The target was an HTH cro/C1-type domain-containing protein from unclassified Porticoccaceae.

Target sequence: MTTKLSRKSSKNPSQKQSKKPSKMTTAGQALLDDVLAIKAGASAKTWSPEQLLVISVRKELHKTQPAFAKLLGIPVGTLRDWEQGRKQPDSAAVTLIKVAQRHPQVLEQLVA

Starting binder sequence: SDEAIEEILAILESKGFSPEEIKDFKEIIKEFAKEFGAEEFAEELKEIIKTSSPKELENIKNFLKFQYLRMQ

This is the structural model for those sequences.
Amino acid sequence: MTTKLSRKSSKNPSQKQSKKPSKMTTAGQALLDDVLAIKAGASAKTWSPEQLLVISVRKELHKTQPAFAKLLGIPVGTLRDWEQGRKQPDSAAVTLIKVAQRHPQVLEQLVA
Amino acid sequence: SDEAIEEILAILESKGFSPEEIKDFKEIIKEFAKEFGAEEFAEELKEIIKTSSPKELENIKNFLKFQYLRMQ
């Protein structure tokens, strides 16, 4: 059982002797406490689902805010408002962002 | 550890998360584990995820993604 042993035995010793969670930083523990709060239904004060969608798609495409705004055909100020949560994209904008996520080359060809 | 991360990913797969969501989550957990103390972080996160509903997991995933993007 050496193959099973090598993975599970490392967990067993650290389970009992990890009374010293010093390997986990204070920031790491705070993040896990936040995860537990989110699981329990706490609202994330620093984001909305629409902010996450917009930011994540832009980062996935490796675009700056001006470049992503140009790709979507919107003013850069509008994109900044969406990312900061000051305004929400409407349903057509959400659809366009999802198209950019799945088919970025189609949009890139259109803005050439 | 890699074992805890793979167990987390298997749980997400069993709860219906797409391969693309699972790939993203793997990278996010790896970066957080590297930053915050590797084995202990992943093990504690795994225990939270094991007792979470699909809705709770969606909320957790989105929160961690947002935190990860802020660190970039």
């Amino acid at each position: 059982m050496t193959t099973k042993l090598s993975r599970k035995s490392s967990k067993n010793p650290s389970q009992k002797q990890s009374k010293k969670p010093s390997k986990m930083t204070t920031a790491g523990q705070a993040l896990l406490d936040d995860v537990l709060a989110i699981k329990a239904g706490a609202s994330a004060k620093t984001w909305s689902p629409e902010q996450l969608l917009v930011i994540s798609v832009r980062k996935e495409l490796h675009k700056t805010q001006p470049a992503f705004a140009k790709l979507l055909g919107i003013p850069v100020g509008t994109l900044r408002d969406w990312e900061q949560g000051r305004k929400q994209p409407d349903s057509a904008a959400v659809t366009l962002i999802k198209v950019a996520q799945r088919h970025p080359q189609v949009l890139e060809q259109l803005v050439a | 550890s890699d074992e805890a991360i793979e167990e987390i990913l298997a749980i997400l797969e069993s709860k219906g998360f797409s391969p693309e969501e699972i790939k993203d989550f793997k990278e996010i957990i790896k970066e957080f584990a590297k930053e915050f103390g590797a084995e202990e972080f992943a093990e504690e996160l795994k225990e939270i995820i094991k007792t979470s509903s699909p809705k709770e997991l969606e909320n957790i995933k989105n929160f961690l993604k947002f935190q990860y993007l802020r660190m970039q």

All structures and changes in binding described here were predicted and scored by computer, with nothing measured at the bench.

The first design changed the binder's phenylalanine 36 to serine and phenylalanine 41 to valine, and was inferior by the score. Phe36, in helix 2, had rested against the target's Ala27, Gly28 and Leu31, and Phe41, in helix 3, against its Met24, Leu31 and Leu32. No reliable complex was predicted, plausibly because the smaller side chains left this nonpolar surface uncovered.

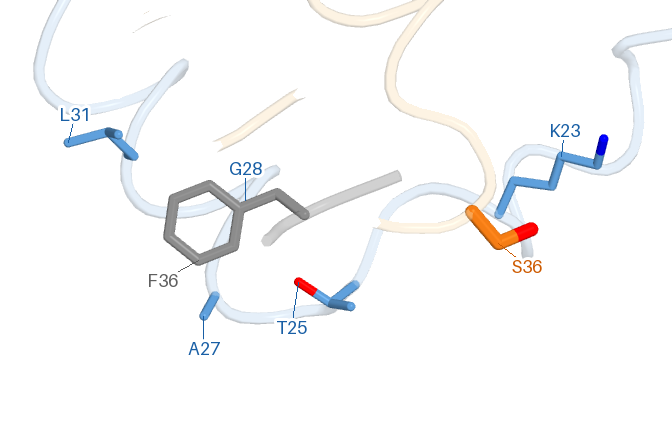
Phenylalanine 36 to serine, overlaid on the earlier pose near target Thr25, Ala27, Gly28 and Leu31, with the old side chain gray, the new orange and the target's residues blue. Each close-up shows one of several predicted models, with close polar atoms joined by dashes; some don't hold up in repeat predictions, and the text doesn't count them.

Changing glycine 37 to aspartate and phenylalanine 63 to tryptophan gave an inferior design. Loop residue Gly37 had only grazed the target, whereas Phe63, in helix 4, had nestled among the target's Leu31, Asp34, Val35, Ile38 and Trp47. The binder's placement became uncertain; either crowding of that site or loss of glycine's flexibility could have been responsible.

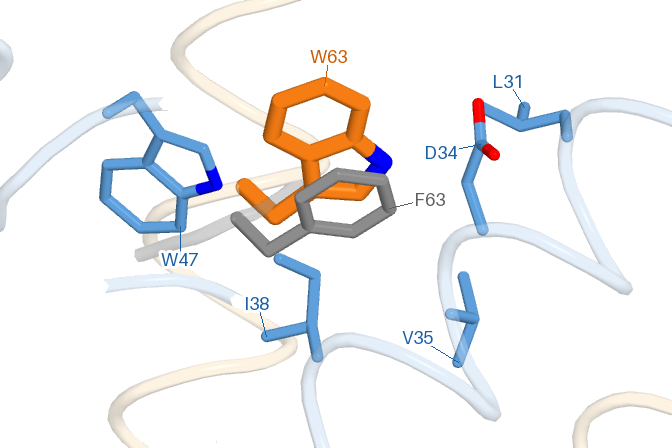
Phenylalanine 63 to tryptophan, with target Leu31, Asp34, Val35, Ile38 and Trp47.

Glutamate 44 to leucine, with phenylalanine 66 to tryptophan, also scored as inferior. Glu44, in helix 3, had lain against the target's Met24 and Leu32, and Phe66, in helix 4, against its Trp47, Leu52 and Ile55. Although both replacements were hydrophobic, no dependable arrangement emerged. The larger ring may have fitted poorly.

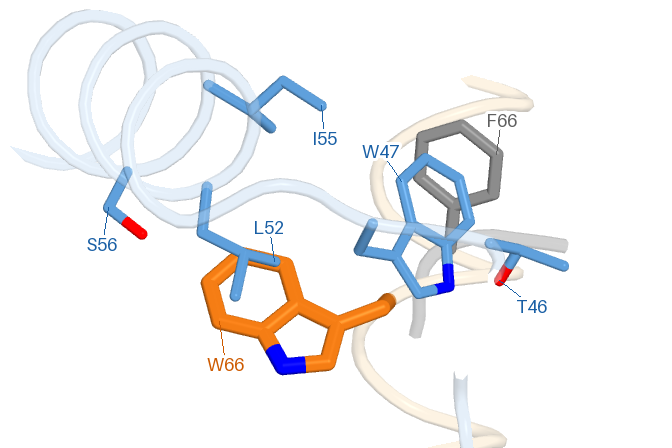
Phenylalanine 66 to tryptophan, beside target Trp47, Leu52 and Ile55.

The next design combined phenylalanine 32 to isoleucine with isoleucine 48 to phenylalanine and proved inferior. Phe32, in helix 2, had touched the target's Leu31, while Ile48, in helix 3, had met its Val35 and Leu36 and made a backbone hydrogen bond to its Lys39. The swap preserved overall composition yet left the docking unresolved, suggesting that shape mattered.

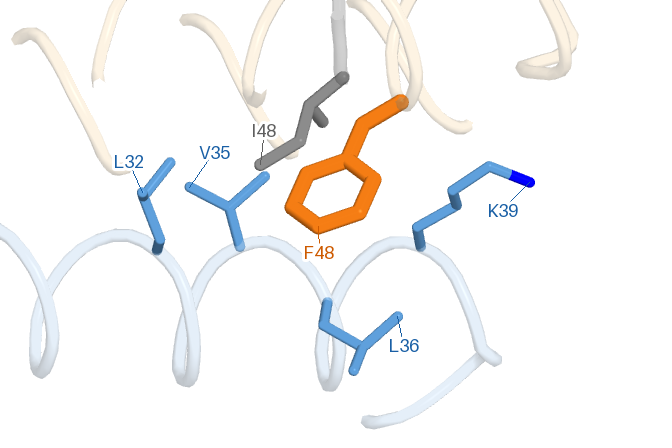
Isoleucine 48 to phenylalanine, near target Val35, Leu36 and Lys39.

With phenylalanine 32 to lysine and isoleucine 48 to leucine, the score was again inferior. No trustworthy pose showed the new contacts. A charge beside the target's Leu31 seemed the harsher change, but leucine's different branching could not be excluded as the cause.

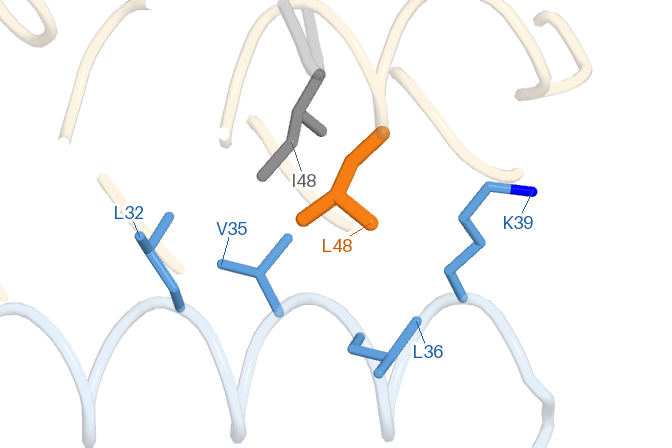
Isoleucine 48 to leucine, near target Val35, Leu36 and Lys39.

Aspartate 24 to asparagine and phenylalanine 41 to isoleucine together were inferior to the parent sequence, still the starting binder. Asp24, in helix 2, had made no lasting target contact, so suspicion fell on the loss of Phe41. As with valine, a branched aliphatic residue there came with no credible complex.

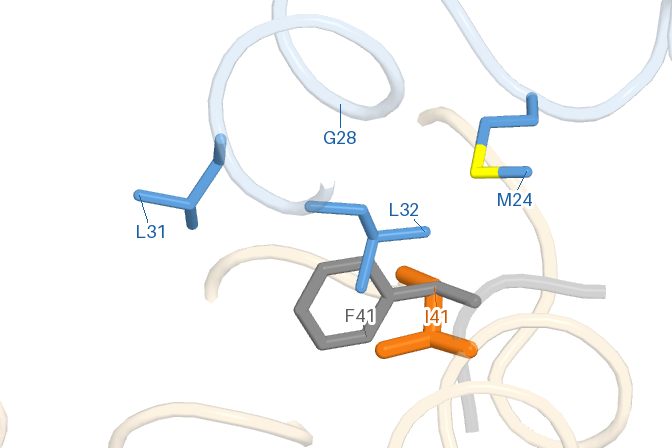
Phenylalanine 41 to isoleucine, overlaid on the earlier pose by target Met24, Gly28, Leu31 and Leu32.

A design changing glutamate 44 to lysine and asparagine 62 to tyrosine was superior by the score. Lys44 kept the contacts with the target's Met24 and Leu32. In helix 4, Asn62 had touched the target's Trp47 and Leu52, and tyrosine's broad ring extended this to Ser48 and Pro49. The binder's Glu56 also gained a salt bridge to the target's Lys39, while its Ile60 and Leu64 each lost a contact. The wider aromatic coverage may have helped, though neither change was tested alone. This became the parent sequence.

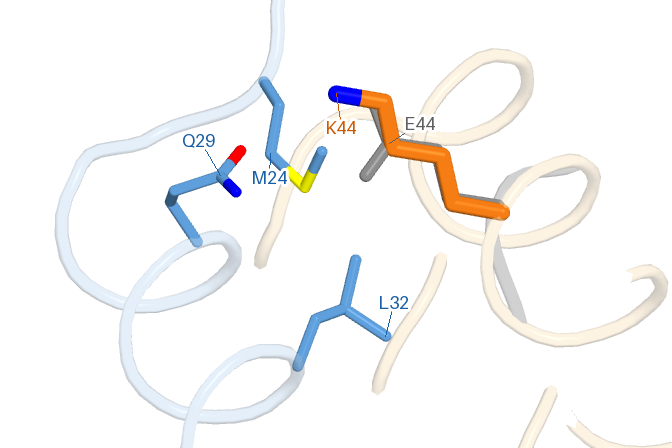
Glutamate 44 to lysine, with the old binder overlaid on the new pose by target Met24, Gln29 and Leu32.

Lysine 34 to leucine, paired with lysine 44 to aspartate, yielded an inferior score. Position 34, in helix 2, went from no stable contact to brushing the target's Lys20 and Pro21, and Asp44 still met its Met24 and Leu32. These contacts did not account for the decline.

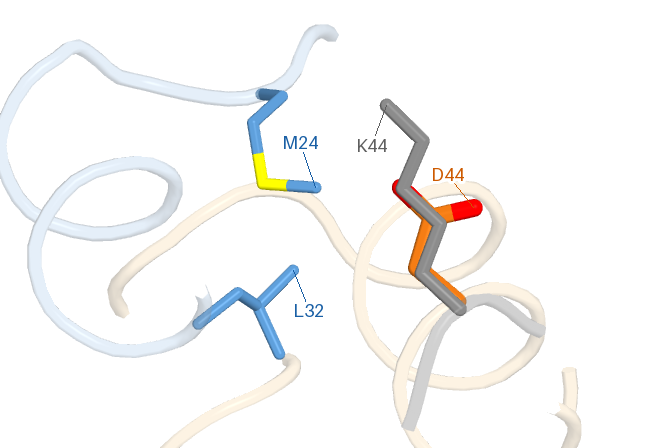
Lysine 44 to aspartate, with the old binder overlaid on the new pose by target Met24 and Leu32.

When glutamate 35 was changed to arginine and leucine 64 to asparagine, the result was inferior. Before and after, position 35 in helix 2 only skimmed the target's Thr25, and position 64 in helix 4 its Leu31 and Val35. Asparagine, polar and a poor helix former, may have weakened the binder's own packing.

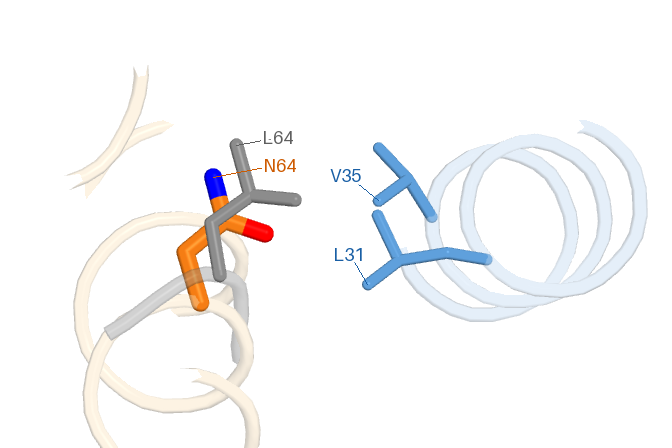
Leucine 64 to asparagine, near target Leu31 and Val35.

The score rated glutamate 39 to aspartate with lysine 65 to arginine as inferior. Position 39, in helix 3, stayed clear of the target. In helix 4, Lys65 had leaned on the target's Leu52, whereas arginine formed a salt bridge with its Glu60. The binder also lost the hydrogen bond from Ser52 to target Lys39 and the contact of Phe63 with target Trp47. The new ion pair apparently did not repay these losses.

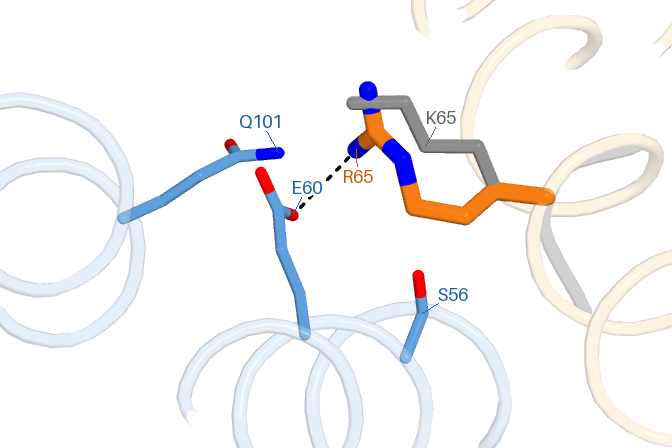
Lysine 65 to arginine, with the old binder overlaid on the new pose by target Ser56 and Glu60.

Alanine 38 to glycine and asparagine 59 to glutamine produced a superior design, and both changes were kept. Loop position 38 gave up a faint contact with the target's Pro21. In helix 4, Asn59 had just reached the target's Ile38, while the longer glutamine hydrogen-bonded to the backbone of its Trp47. That bond was a plausible source of the gain, although the binder's Thr51 lost one to target Lys39.

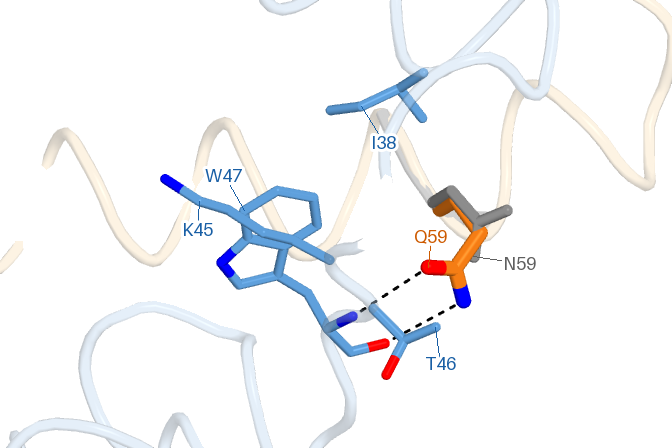
Asparagine 59 to glutamine, near target Ile38, Thr46 and Trp47.

Changing phenylalanine 36 to tyrosine and phenylalanine 63 to histidine made the design inferior. Tyr36 preserved the old contacts, including a backbone hydrogen bond with the target's Thr25. His63 retained the target's Asp34 and Ile38 but lost its Leu31, Val35 and Trp47, suggesting that a smaller, more polar ring filled this site poorly.

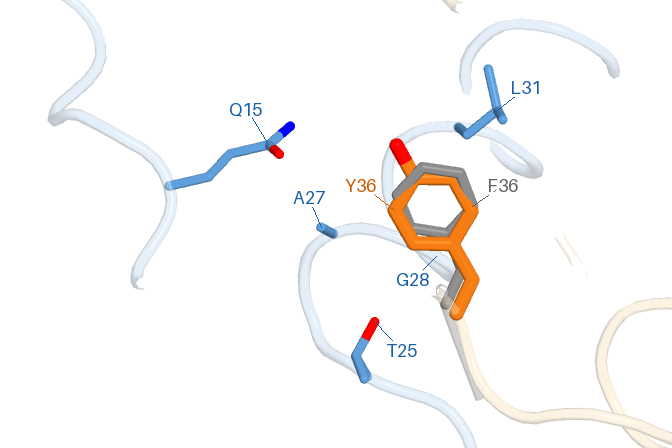
Phenylalanine 36 to tyrosine, by target Thr25, Ala27, Gly28 and Leu31.

The design with lysine 34 to alanine and arginine 70 to glutamine was far superior by the score and became the parent sequence. Lys34 had grazed the target's Pro21, and alanine grazed its Lys20 as well. In helix 4, Arg70 had brushed the target's Ile55 and Lys59, and glutamine only Ile55; the binder's Phe66 lost contact with target Glu83. Such marginal differences did not explain so large a gain. Reduced repulsion from the target's lysines was possible, though the earlier design with Leu34 had also shed that charge and was inferior.

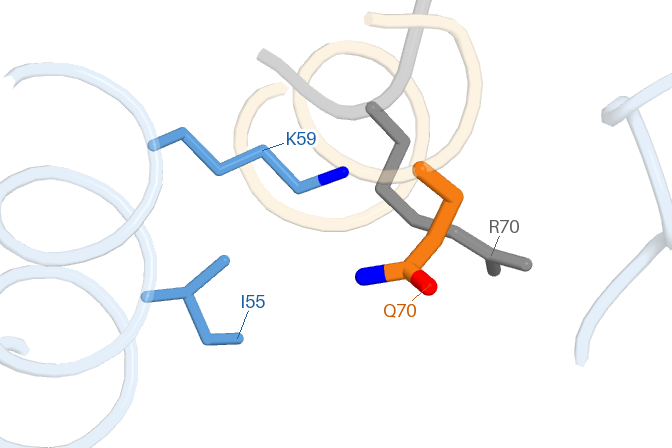
Arginine 70 to glutamine, near target Ile55 and Lys59.

Phenylalanine 36 to histidine, together with leucine 69 to glutamate, was far inferior. His36 added hydrogen bonds to the target's Thr25 and Gly28 but no longer covered its Leu31. Leu69, in helix 4, had sat against the target's Leu52, Ile55 and Ser56 with a backbone hydrogen bond to its Lys59; glutamate kept only glancing contacts. Polar bonds seemingly could not replace nonpolar packing lost at two sites.

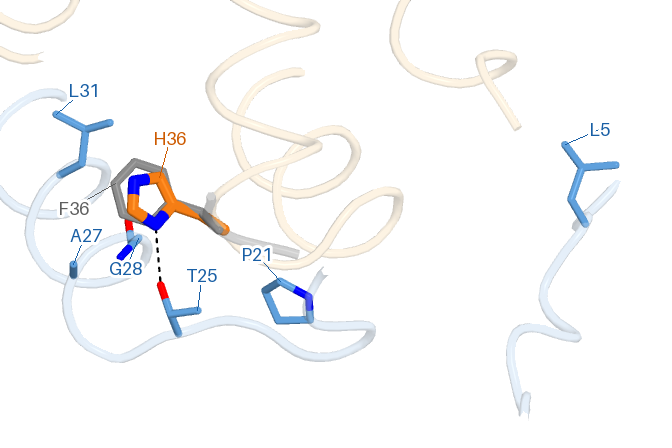
Phenylalanine 36 to histidine, by target Thr25, Ala27, Gly28 and Leu31.

Glutamate 13 to lysine with glutamate 56 to threonine left the score essentially level. Position 13, in helix 1, stayed away from the target. Thr56, in helix 4, still touched the target's Lys39 but lacked the salt bridge, and the binder's Thr51 lost its backbone bond to that lysine. New contacts from the binder's Ile60 and Leu64, to target Ile38 and Leu31 respectively, may have compensated. The parent sequence was retained.

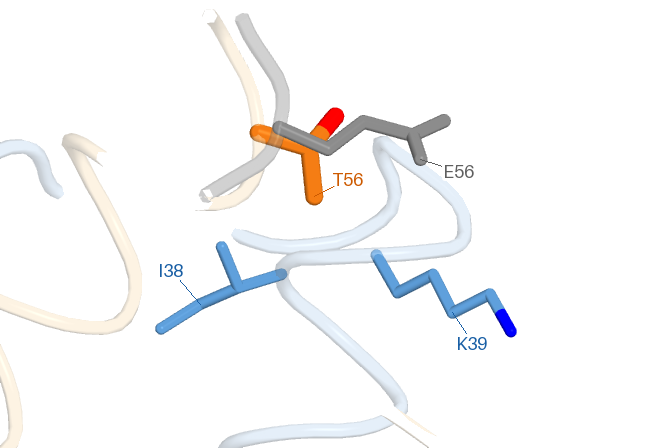
Glutamate 56 to threonine, beside target Ile38 and Lys39.

Glutamate 56 to threonine, now with glutamine 67 to alanine, scored on a par with the parent sequence and was not adopted. The same exchange of contacts recurred, and position 67 in helix 4 largely withdrew from the target's Leu31. Neither the salt bridge nor the glutamine appeared essential.

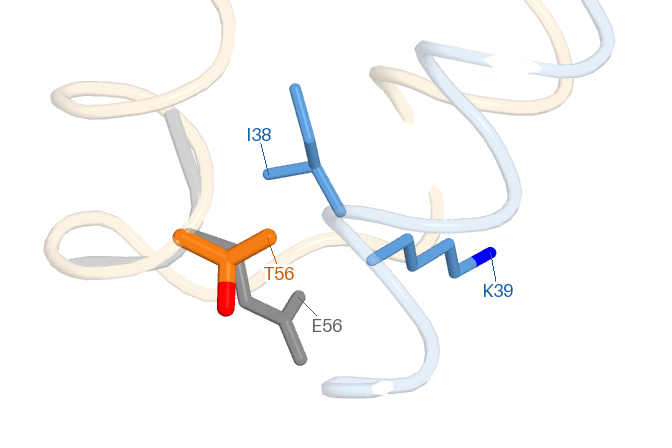
Glutamate 56 to threonine in this design, with target Ile38 and Lys39.

Lysine 46 to leucine and leucine 57 to alanine made no appreciable difference to the score. Neither position, in helices 3 and 4 respectively, held a target contact before or after. Small gains elsewhere, including a hydrogen bond from the binder's Lys44 to target Gln29, did not displace the parent sequence.

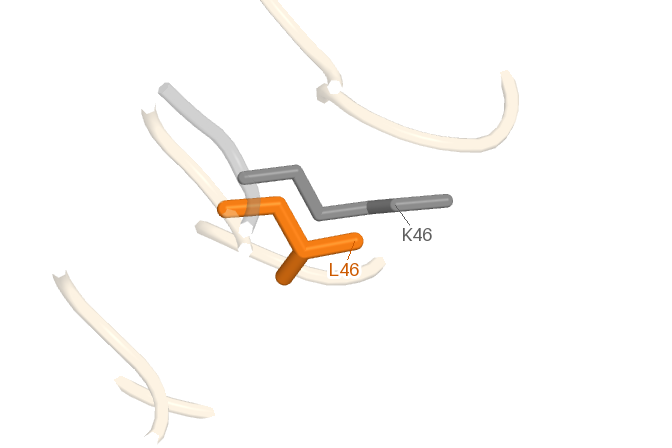
Lysine 46 to leucine, with no target residue near enough to be drawn.

The best design overall carried Ala34, Gly38, Lys44, Gln59, Tyr62 and Gln70. It was far superior to the start by the score, and its interface was predicted with confidence.

Final binder sequence: SDEAIEEILAILESKGFSPEEIKDFKEIIKEFAAEFGGEEFAEKLKEIIKTSSPKELEQIKYFLKFQYLQMQ

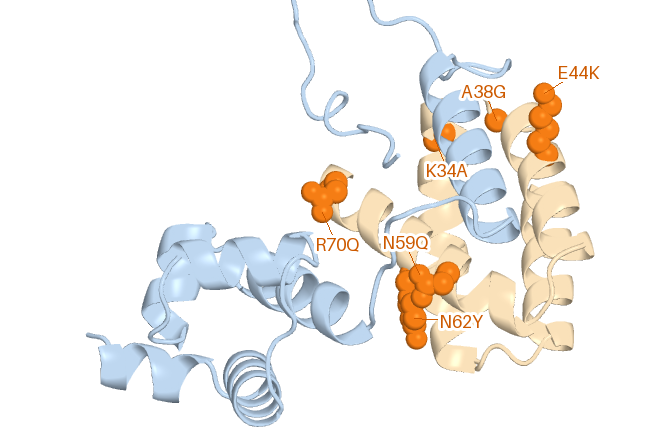
The final complex, with the target pale blue, the binder pale orange and side chains that differ from the start as orange spheres.

The predictions favored nonpolar coverage of two target patches. On the helix bearing the target's Leu31, Leu32 and Val35, the interface rested on the binder's Phe32, Phe36, Phe41, Leu45, Ile48, Ile60 and Phe63, with Lys44 alongside. Around the target's Trp47, Leu52 and Ile55, the predictions favored aromatic rings at binder positions 62 and 66, leucine at 69, and a glutamine at 59 long enough to reach the target's backbone. They also favored uncharged Ala34 and Gln70 as a pair at the margins.

They disfavored designs with smaller or more polar residues in place of the interface phenylalanines or Leu69, with tryptophan at 63 or 66, or with salt bridges and hydrogen bonds gained at the expense of packing. Since every design changed two residues, these predicted preferences were firmer for combinations than for any single position.